Client: What surface of the target does this binder cover?

Consultant: It covers one face of the helix at the C-terminal end of a SecDF P1 head subdomain domain-containing protein from Bacteroidales. The structures and outcomes discussed here are all computed, not measured, and real binding may differ.

Client: The target sequence is: MKISTILFFCLLMTACMQTKSFHRTNGWYYVTSQTTDSLSQTPFLTVMDFDSLRLETDAFGHSVITGVFLQDKLPIWREATTKSVGKYIAFVFNDTVITAPQVNSPIESGCFQISNPHGYDLERIFRELQKEIDISRFGN

The starting design, a 63-residue minibinder, is: MSREEEYMRVLEDLLAYARENPSDDEAWDALDEVLELLMAAKKKGSEEYAEAAIAIRDRILSQ

Here is the predicted structure of the unmutated complex.
């Protein structure tokens, strides 16, 4: 009886510890704390909402990804950035926060920038994002 | 299974593999080539392009 109870507890603890982490869809998230380690459960826009991406170099020689949302997604981007003034939004790629800029004002254009403050392989990230977009467009 | 569903399966298989092996440049290059072949297969209706794409997917997944 005790052995069965202990085994049952171990199985429950093992099952809980073996529960797969939720994989986040690549996209833009609200930051829900004073730090960038607490994100909204769902993105407010995803990579499927991007119209185009470019890999560019900023004025200091650092790589950045610039992008444009699909035209019909501009109201969502505008609303999200308006709600986030004085807070942060985060771009998540493969369950990793790549960048989490502070929003200083609502963003009226459909343009966004993914900077690389933590030194990830942005060229690889760009390539993978472009493939996600291209595959999404193929299915349509 | 429709032709389009089969093409999406091929793309998804390669994408899943490449994401699990992100430093495998050959897998990412294969995904590019397969996407182009399947676009051609869809546009022209040619089984030759689809067969080439499937062969590439199978080669990458078997490495």
């Amino acid at each position: 009886m005790k052995i069965s109870t202990i085994l049952f507890f171990c199985l429950l603890m093992t099952a809980c510890m073996q529960t797969k982490s939720f994989h986040r869809t690549n996209g833009w998230y609200y930051v829900t704390s004073q730090t960038t380690d607490s994100l909204s459960q769902t993105p407010f826009l995803t990579v499927m909402d991007f119209d185009s991406l470019r890999l560019e170099t900023d004025a200091f020689g650092h790589s950045v990804i610039t992008g444009v949302f699909l035209q019909d997604k501009l109201p969502i981007w505008r609303e999200a950035t308006t709600k986030s003034v004085g807070k942060y939004i985060a771009f998540v790629f493969n369950d990793t926060v790549i960048t989490a800029p502070q929003v200083n004002s609502p963003i009226e254009s459909g343009c966004f920038q993914i900077s690389n403050p933590h030194g990830y392989d942005l060229e690889r990230i760009f390539r993978e994002l472009q493939k996600e977009i291209d595959i999404s467009r193929f299915g349509n | 299974m429709s032709r389009e569903e089969e093409y999406m399966r091929v793309l998804e298989d390669l994408l899943a593999y490449a994401r699990e092996n992100p430093s495998d440049d050959e897998a990412w290059d294969a995904l590019d080539e397969v996407l182009e072949l399947l676009m051609a297969a869809k546009k022209k209706g040619s089984e030759e392009y689809a067969e080439a794409a499937i062969a590439i997917r199978d080669r990458i997944l078997s490495q």

How do they meet?

Consultant: Binder helices 1 and 2 lie against that face, which runs from the target's charged R124, R127, E128, K131, E132 and D134 to its hydrophobic I135 and F138, followed by G139.

Client: The first step makes two binder replacements, M39E and A40V, in helix 2. What happens?

Consultant: M39 rests against target F138, while A40 has no steady partner on the target. The pair scores far below the start and is dropped. The model cannot place this variant reliably. A carboxylate may be a poor substitute for methionine beside an aromatic ring, though the valine could contribute.

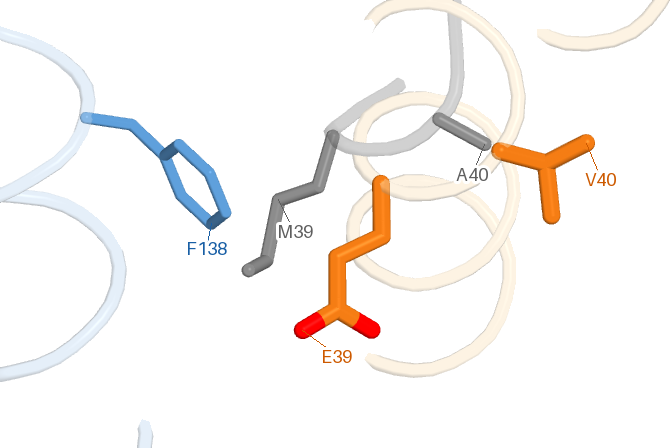
M39E and A40V are shown with target F138, with old side chains in gray, new ones in orange and target residues in blue. Here and below, any dashes link polar atoms that lie close in one sampled model; the text counts only contacts that most of the models share.

Client: What about R19T with P22K?

Consultant: R19, in helix 1, forms a salt bridge with target E132, and the loop residue P22 touches target R124. Predicted affinity decreases, so the start remains the running best. No dependable pose emerges. Losing the salt bridge could matter, as could bringing a lysine near the target's arginine.

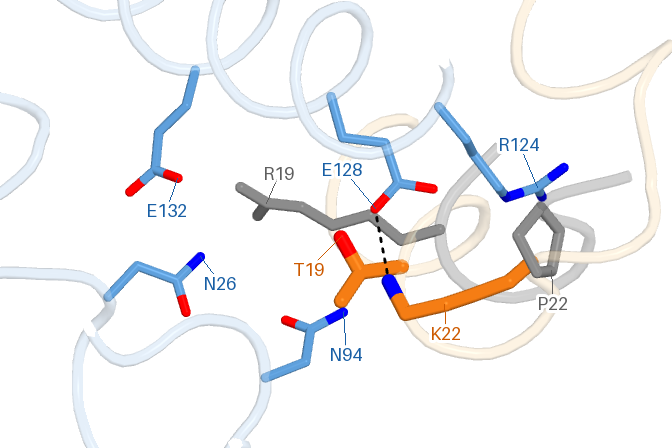
R19T and P22K are shown with target R124, E128 and E132.

Client: And L11W alone?

Consultant: L11, in helix 1, lies against target F138. The replacement is predicted to be harmful and is not kept. The binder's placement becomes uncertain, perhaps because tryptophan needs more room than this site offers.

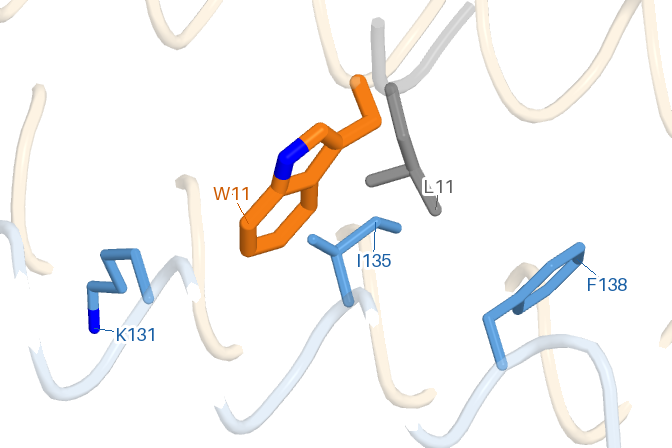
L11W appears with target K131, I135 and F138.

Client: How do M8R and D32E fare together?

Consultant: M8, in helix 1, touches target F138 and G139, while D32, in helix 2, lies against target K131 and forms a salt bridge with it. The variant is less likely to bind, by the model, and is set aside. Its contacts cannot be read with confidence. Since D32E preserves the charge, I suspect the arginine at a nonpolar contact, but this step does not separate them.

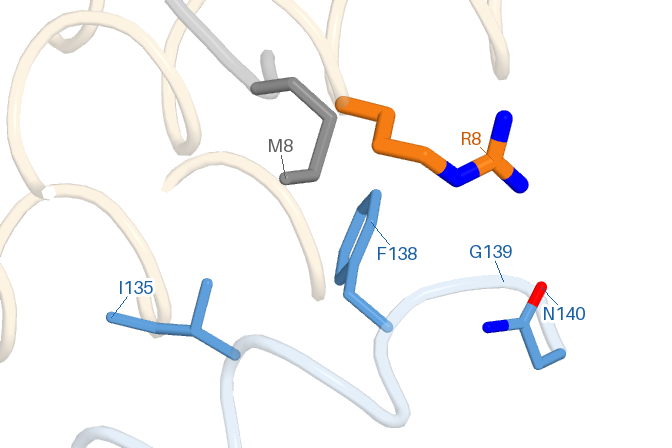
M8R is drawn with target I135, F138, G139 and N140.

Client: Suppose helix 2 takes L35N and K42W?

Consultant: L35 contacts target D134 and F138. K42 lies along target F138 and hydrogen-bonds to its backbone. The modelled interface deteriorates sharply, and the start stands. There is no trustworthy pose, but asparagine offers less nonpolar surface, and rigid tryptophan may be unable to reproduce lysine's hydrogen bond.

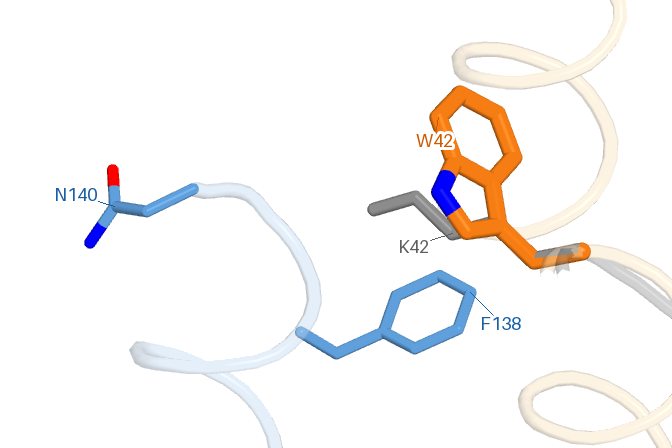
K42W is laid onto the earlier design's pose, with target F138 and N140.

Client: What does L31F do?

Consultant: L31, in helix 2, sits against target K131 and I135. Predicted affinity increases greatly, and this becomes the running best. F31 keeps the same partners, and other contacts appear: binder E4 with target G139, binder L15 with target K131, and binder R19 with target E128. The broader ring probably fills the space over the isoleucine and the lysine's hydrocarbon stem more fully, which may help helix 1 settle too.

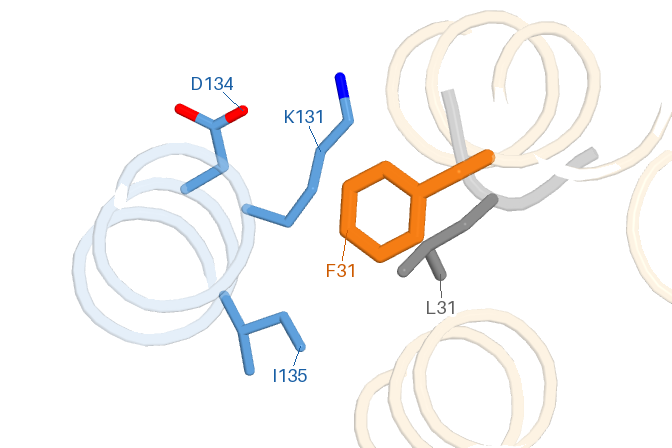
L31F is shown with target K131, D134 and I135.

Client: With F31 in place, what follows from L11D and L38S?

Consultant: L11 now touches target I135 and F138, and L38 meets that same F138 from helix 2. The result scores far below the running best, so both leucines stay. The model finds no convincing arrangement. Short, polar side chains would plausibly leave the hydrophobic patch poorly covered, and burying an aspartate is costly.

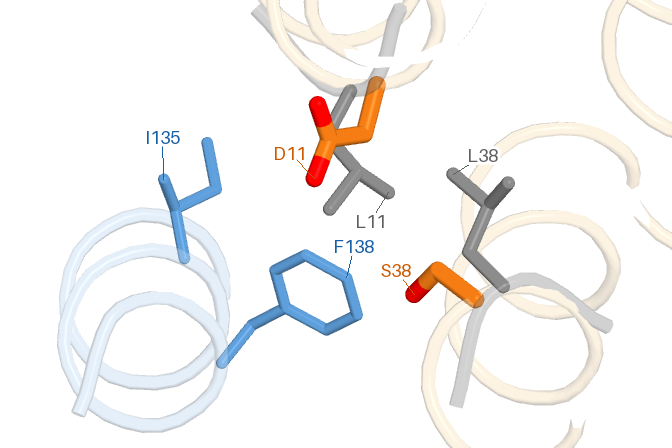
L11D and L38S are overlaid on the earlier design's pose, with target I135 and F138.

Client: And Y7R, in helix 1?

Consultant: Y7 also leans on target F138. The replacement is predicted to be harmless but brings no gain, so tyrosine stays. R7 still touches the ring, while binder E4 loses its contact with target G139. Arginine's long stem can apparently stand in for tyrosine here, presumably with its charge out in water.

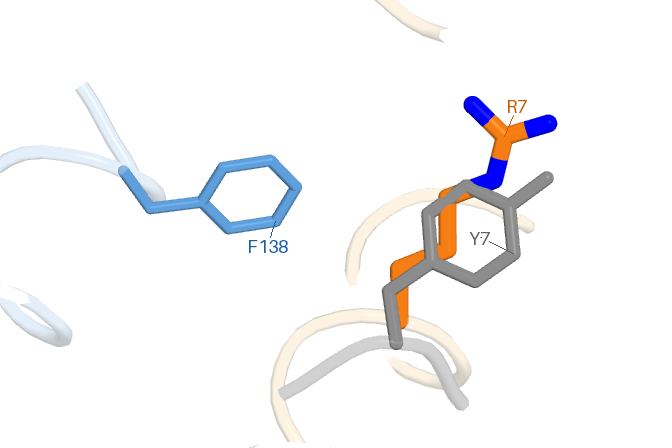
Y7R appears with target F138.

Client: What comes of pairing R19H with K42L?

Consultant: In the running best, R19 forms salt bridges with target E128 and E132 and a backbone hydrogen bond with target R124. K42 holds the backbone of target F138. Predicted affinity decreases steeply, and neither is kept. The pose is unresolved. Histidine is shorter than arginine and mostly neutral, and leucine's side chain cannot hydrogen-bond, so polar links at both ends of the interface may be lost.

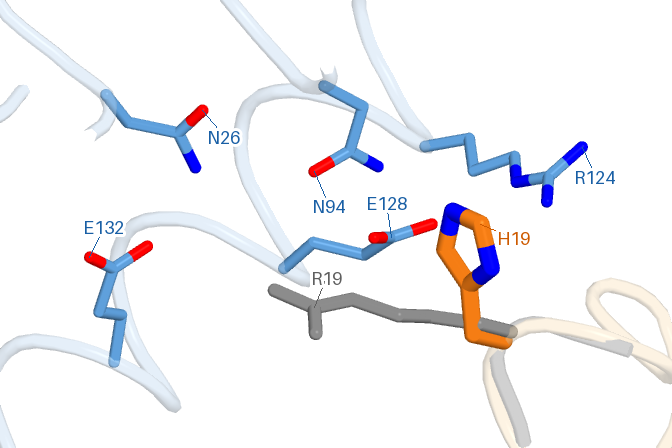
R19H is placed on the earlier design's pose, with target R124, E128 and E132.

Client: How about L15Y?

Consultant: L15, in helix 1, contacts target K131 and I135. The variant scores below the running best and is discarded. Y15 touches target E128, K131, E132 and I135 and hydrogen-bonds to the E128 backbone, while binder M8 gains target I135. However, binder R19 loses its salt bridge to target E132, binder L11 loses target I135, and binder E4 loses target G139. The tyrosine seems to make its contacts at its neighbours' expense.

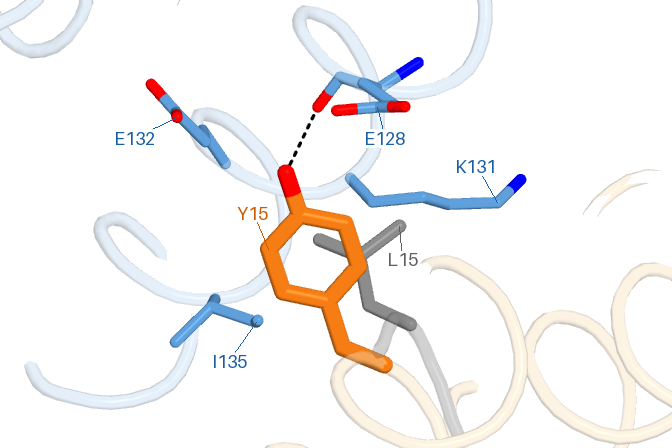
L15Y is drawn with target E128, K131, E132 and I135.

Client: What if M39E is combined with Y49A?

Consultant: M39 still touches target F138, and Y49, in helix 3, makes no lasting target contact. By the model, this variant is far less likely to bind, and it is dropped. It has no settled pose. Both pairs containing M39E fare badly, which casts suspicion on the glutamate, although removing the tyrosine ring might also loosen the binder's fold.

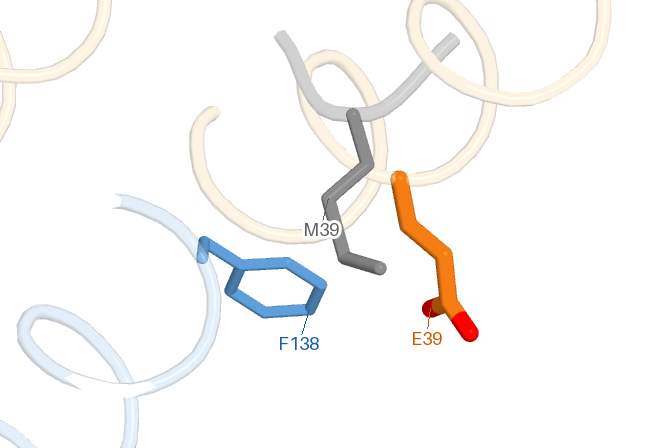
M39E is shown with target F138.

Client: What does the model make of L15W?

Consultant: This replaces the leucine lying against target K131 and I135. The modelled interface deteriorates severely, so L15 remains. No reliable contacts can be assigned. The bulky indole may be too large for the space between the helices.

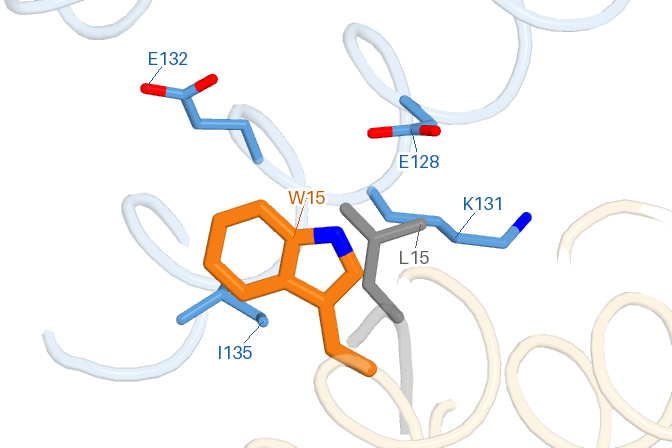
L15W appears with target E128, K131, E132 and I135.

Client: And L35Y?

Consultant: L35 sits against target D134 and F138. Tyrosine is predicted to be very harmful and is not adopted. The model is unsure where the binder goes. Crowding is a reasonable guess, since the ring and hydroxyl extend well beyond a leucine.

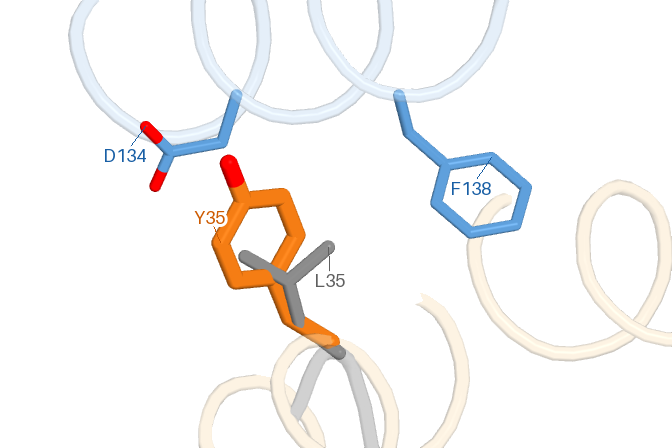
L35Y is superimposed on the earlier design's pose, with target D134 and F138.

Client: How does L15V compare with the running best?

Consultant: Again the leucine's contacts are target K131 and I135. Valine scores far below it and is left behind. There is no clear pose, but the shorter side chain may not reach, and valine suits helices less well. With tyrosine and tryptophan also losing, the position seems to favor leucine's particular size and shape.

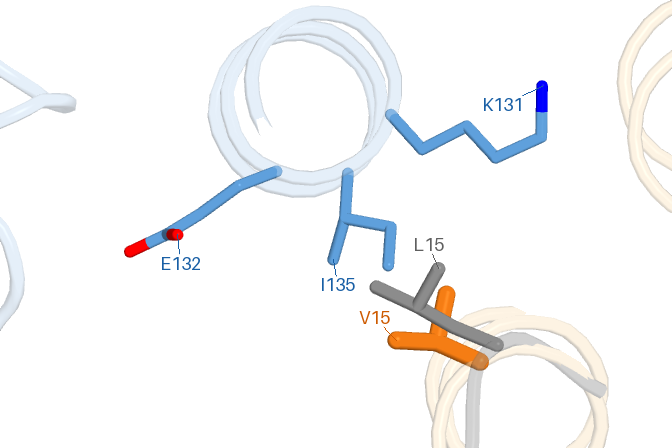
L15V is drawn with target K131, E132 and I135.

Client: What happens with D32M and K42Y?

Consultant: D32 pairs with target K131, although it is also near the like-charged target D134. K42 touches target F138 and bonds to its backbone. There is a large decrease in predicted affinity, and the running best is unchanged. Without a firm pose, I can only infer that losing the salt bridge, the lysine's hydrogen bond or both outweighs any relief from repulsion.

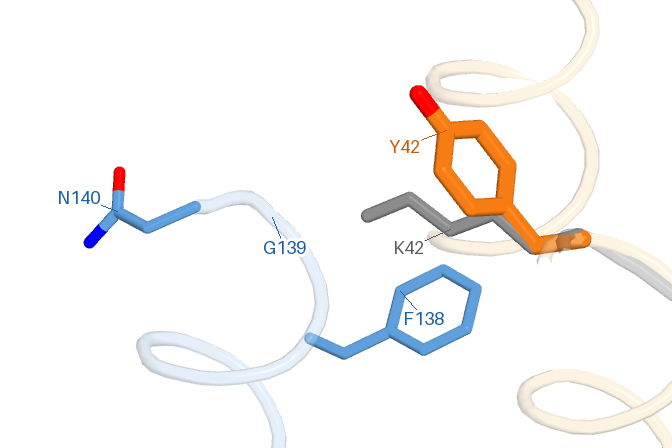
K42Y is laid onto the earlier design's pose, with target F138, G139 and N140.

Client: And the step with L11V and L35V?

Consultant: L11 covers target I135 and F138, and L35 covers target D134 and F138. The pair is predicted to be strongly harmful and is rejected. The binding arrangement is left in doubt. Both positions stay hydrophobic, so the likely problem is shorter reach or less stable helices.

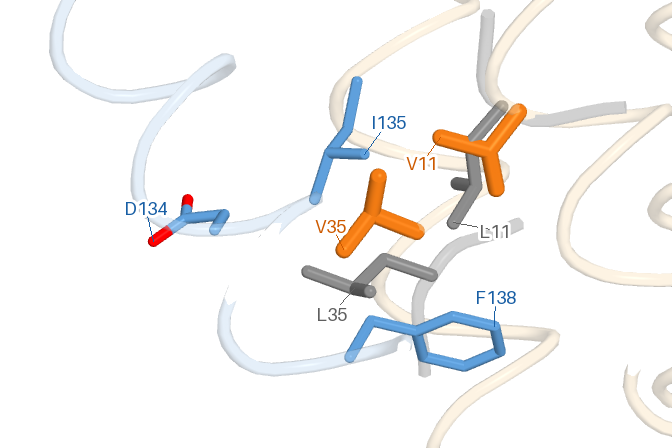
L11V and L35V are shown with target D134, I135 and F138.

Client: What about M8E with F31L?

Consultant: M8 touches target F138 and G139, and F31 touches target K131 and I135. Binding becomes much less likely, by the model, so M8 and F31 are retained. The variant cannot be positioned with any certainty. Undoing the helpful L31F could explain the drop by itself, which leaves the effect of the glutamate unclear.

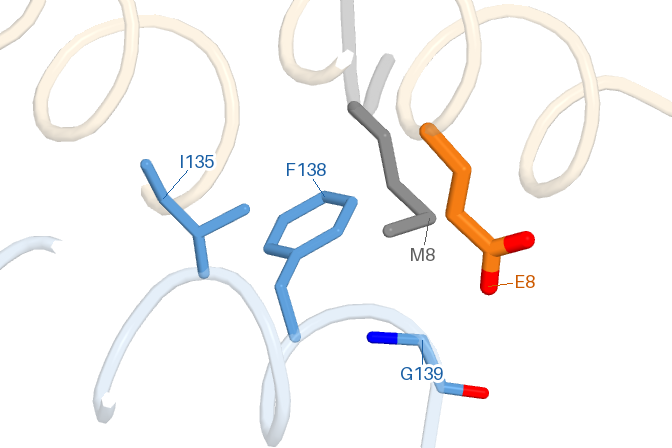
M8E appears with target I135, F138 and G139.

Client: How do E4Q and A18V, both in helix 1, turn out?

Consultant: E4 touches target G139, and A18 has no consistent contact with the target. The modelled interface improves, and both replacements enter the running best. Q4 hydrogen-bonds to the backbone of target F138 and G139, and binder M8 gains target I135. An amide can donate hydrogen bonds to the free carbonyls at a helix end, as a carboxylate cannot, which may explain the gain. V18 still has no steady target contact, but it could help within the binder.

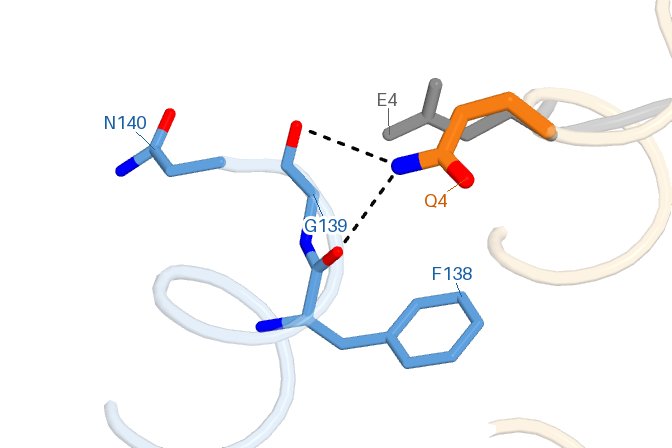
E4Q is drawn with target F138, G139 and N140.

Client: What do M8I and D25E do on that background?

Consultant: M8 now contacts target I135, F138 and G139, while D25, in helix 2, only grazes target R127. Predicted affinity increases, and both are carried forward. E25 forms a salt bridge with target R127, I8 keeps target F138 and G139 but loses I135, and binder L15 gains target E132. Glutamate's extra length may secure a pairing that aspartate makes in the starting design but scarcely holds by this step. Isoleucine could contribute too, since neither replacement is tried alone.

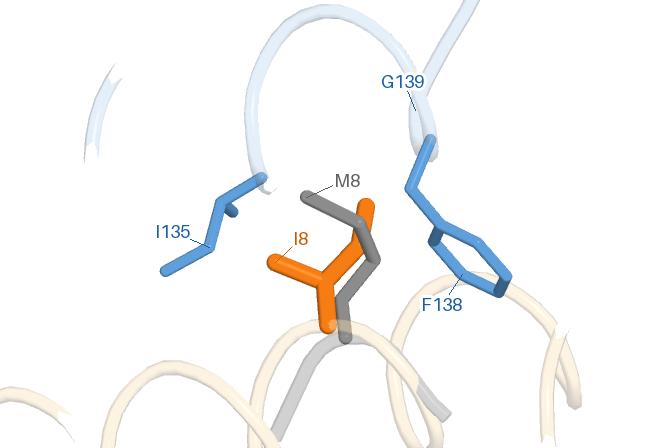
M8I is shown with target I135, F138 and G139.

Client: Which design is best overall?

Consultant: The one carrying E4Q, M8I, A18V, D25E and L31F. It scores far above the start, and its interface is predicted with confidence. Its sequence is: MSRQEEYIRVLEDLLAYVRENPSDEEAWDAFDEVLELLMAAKKKGSEEYAEAAIAIRDRILSQ

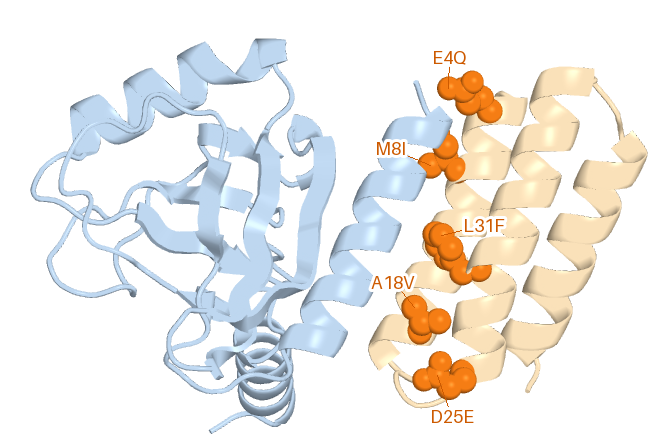
The whole final complex is shown with the target in pale blue, the binder in pale orange and the side chains that differ from the start as orange spheres.

Client: So what does this target want from a binder?

Consultant: The predictions favor a closely fitted nonpolar surface over target I135 and F138. Binder Y7, I8, L11, L35, L38 and M39 surround target F138, while binder L15 and F31 cover target K131 and I135. Phenylalanine at binder position 31 is the only gain traced to a single replacement. Binder W28 lies across target R127, E128 and K131, though no step tests it.

Around that centre, the predictions favor complementary polar groups with enough reach. Binder R19 pairs with target E128 and E132, binder E25 with target R127, and binder D32 with target K131. Binder Q4 and K42 offer hydrogen bonds to the backbone where the target helix ends. The evidence for these comes from paired replacements, so their individual worth is less certain.

The model disfavors larger aromatics or valine in place of the binder's leucines at 11, 15 and 35, although valine is isolated only at 15. It also disfavors the combinations that remove those polar links or put charged or small polar side chains around target F138. Binder position 7 is the exception, accepting arginine with no predicted gain or loss.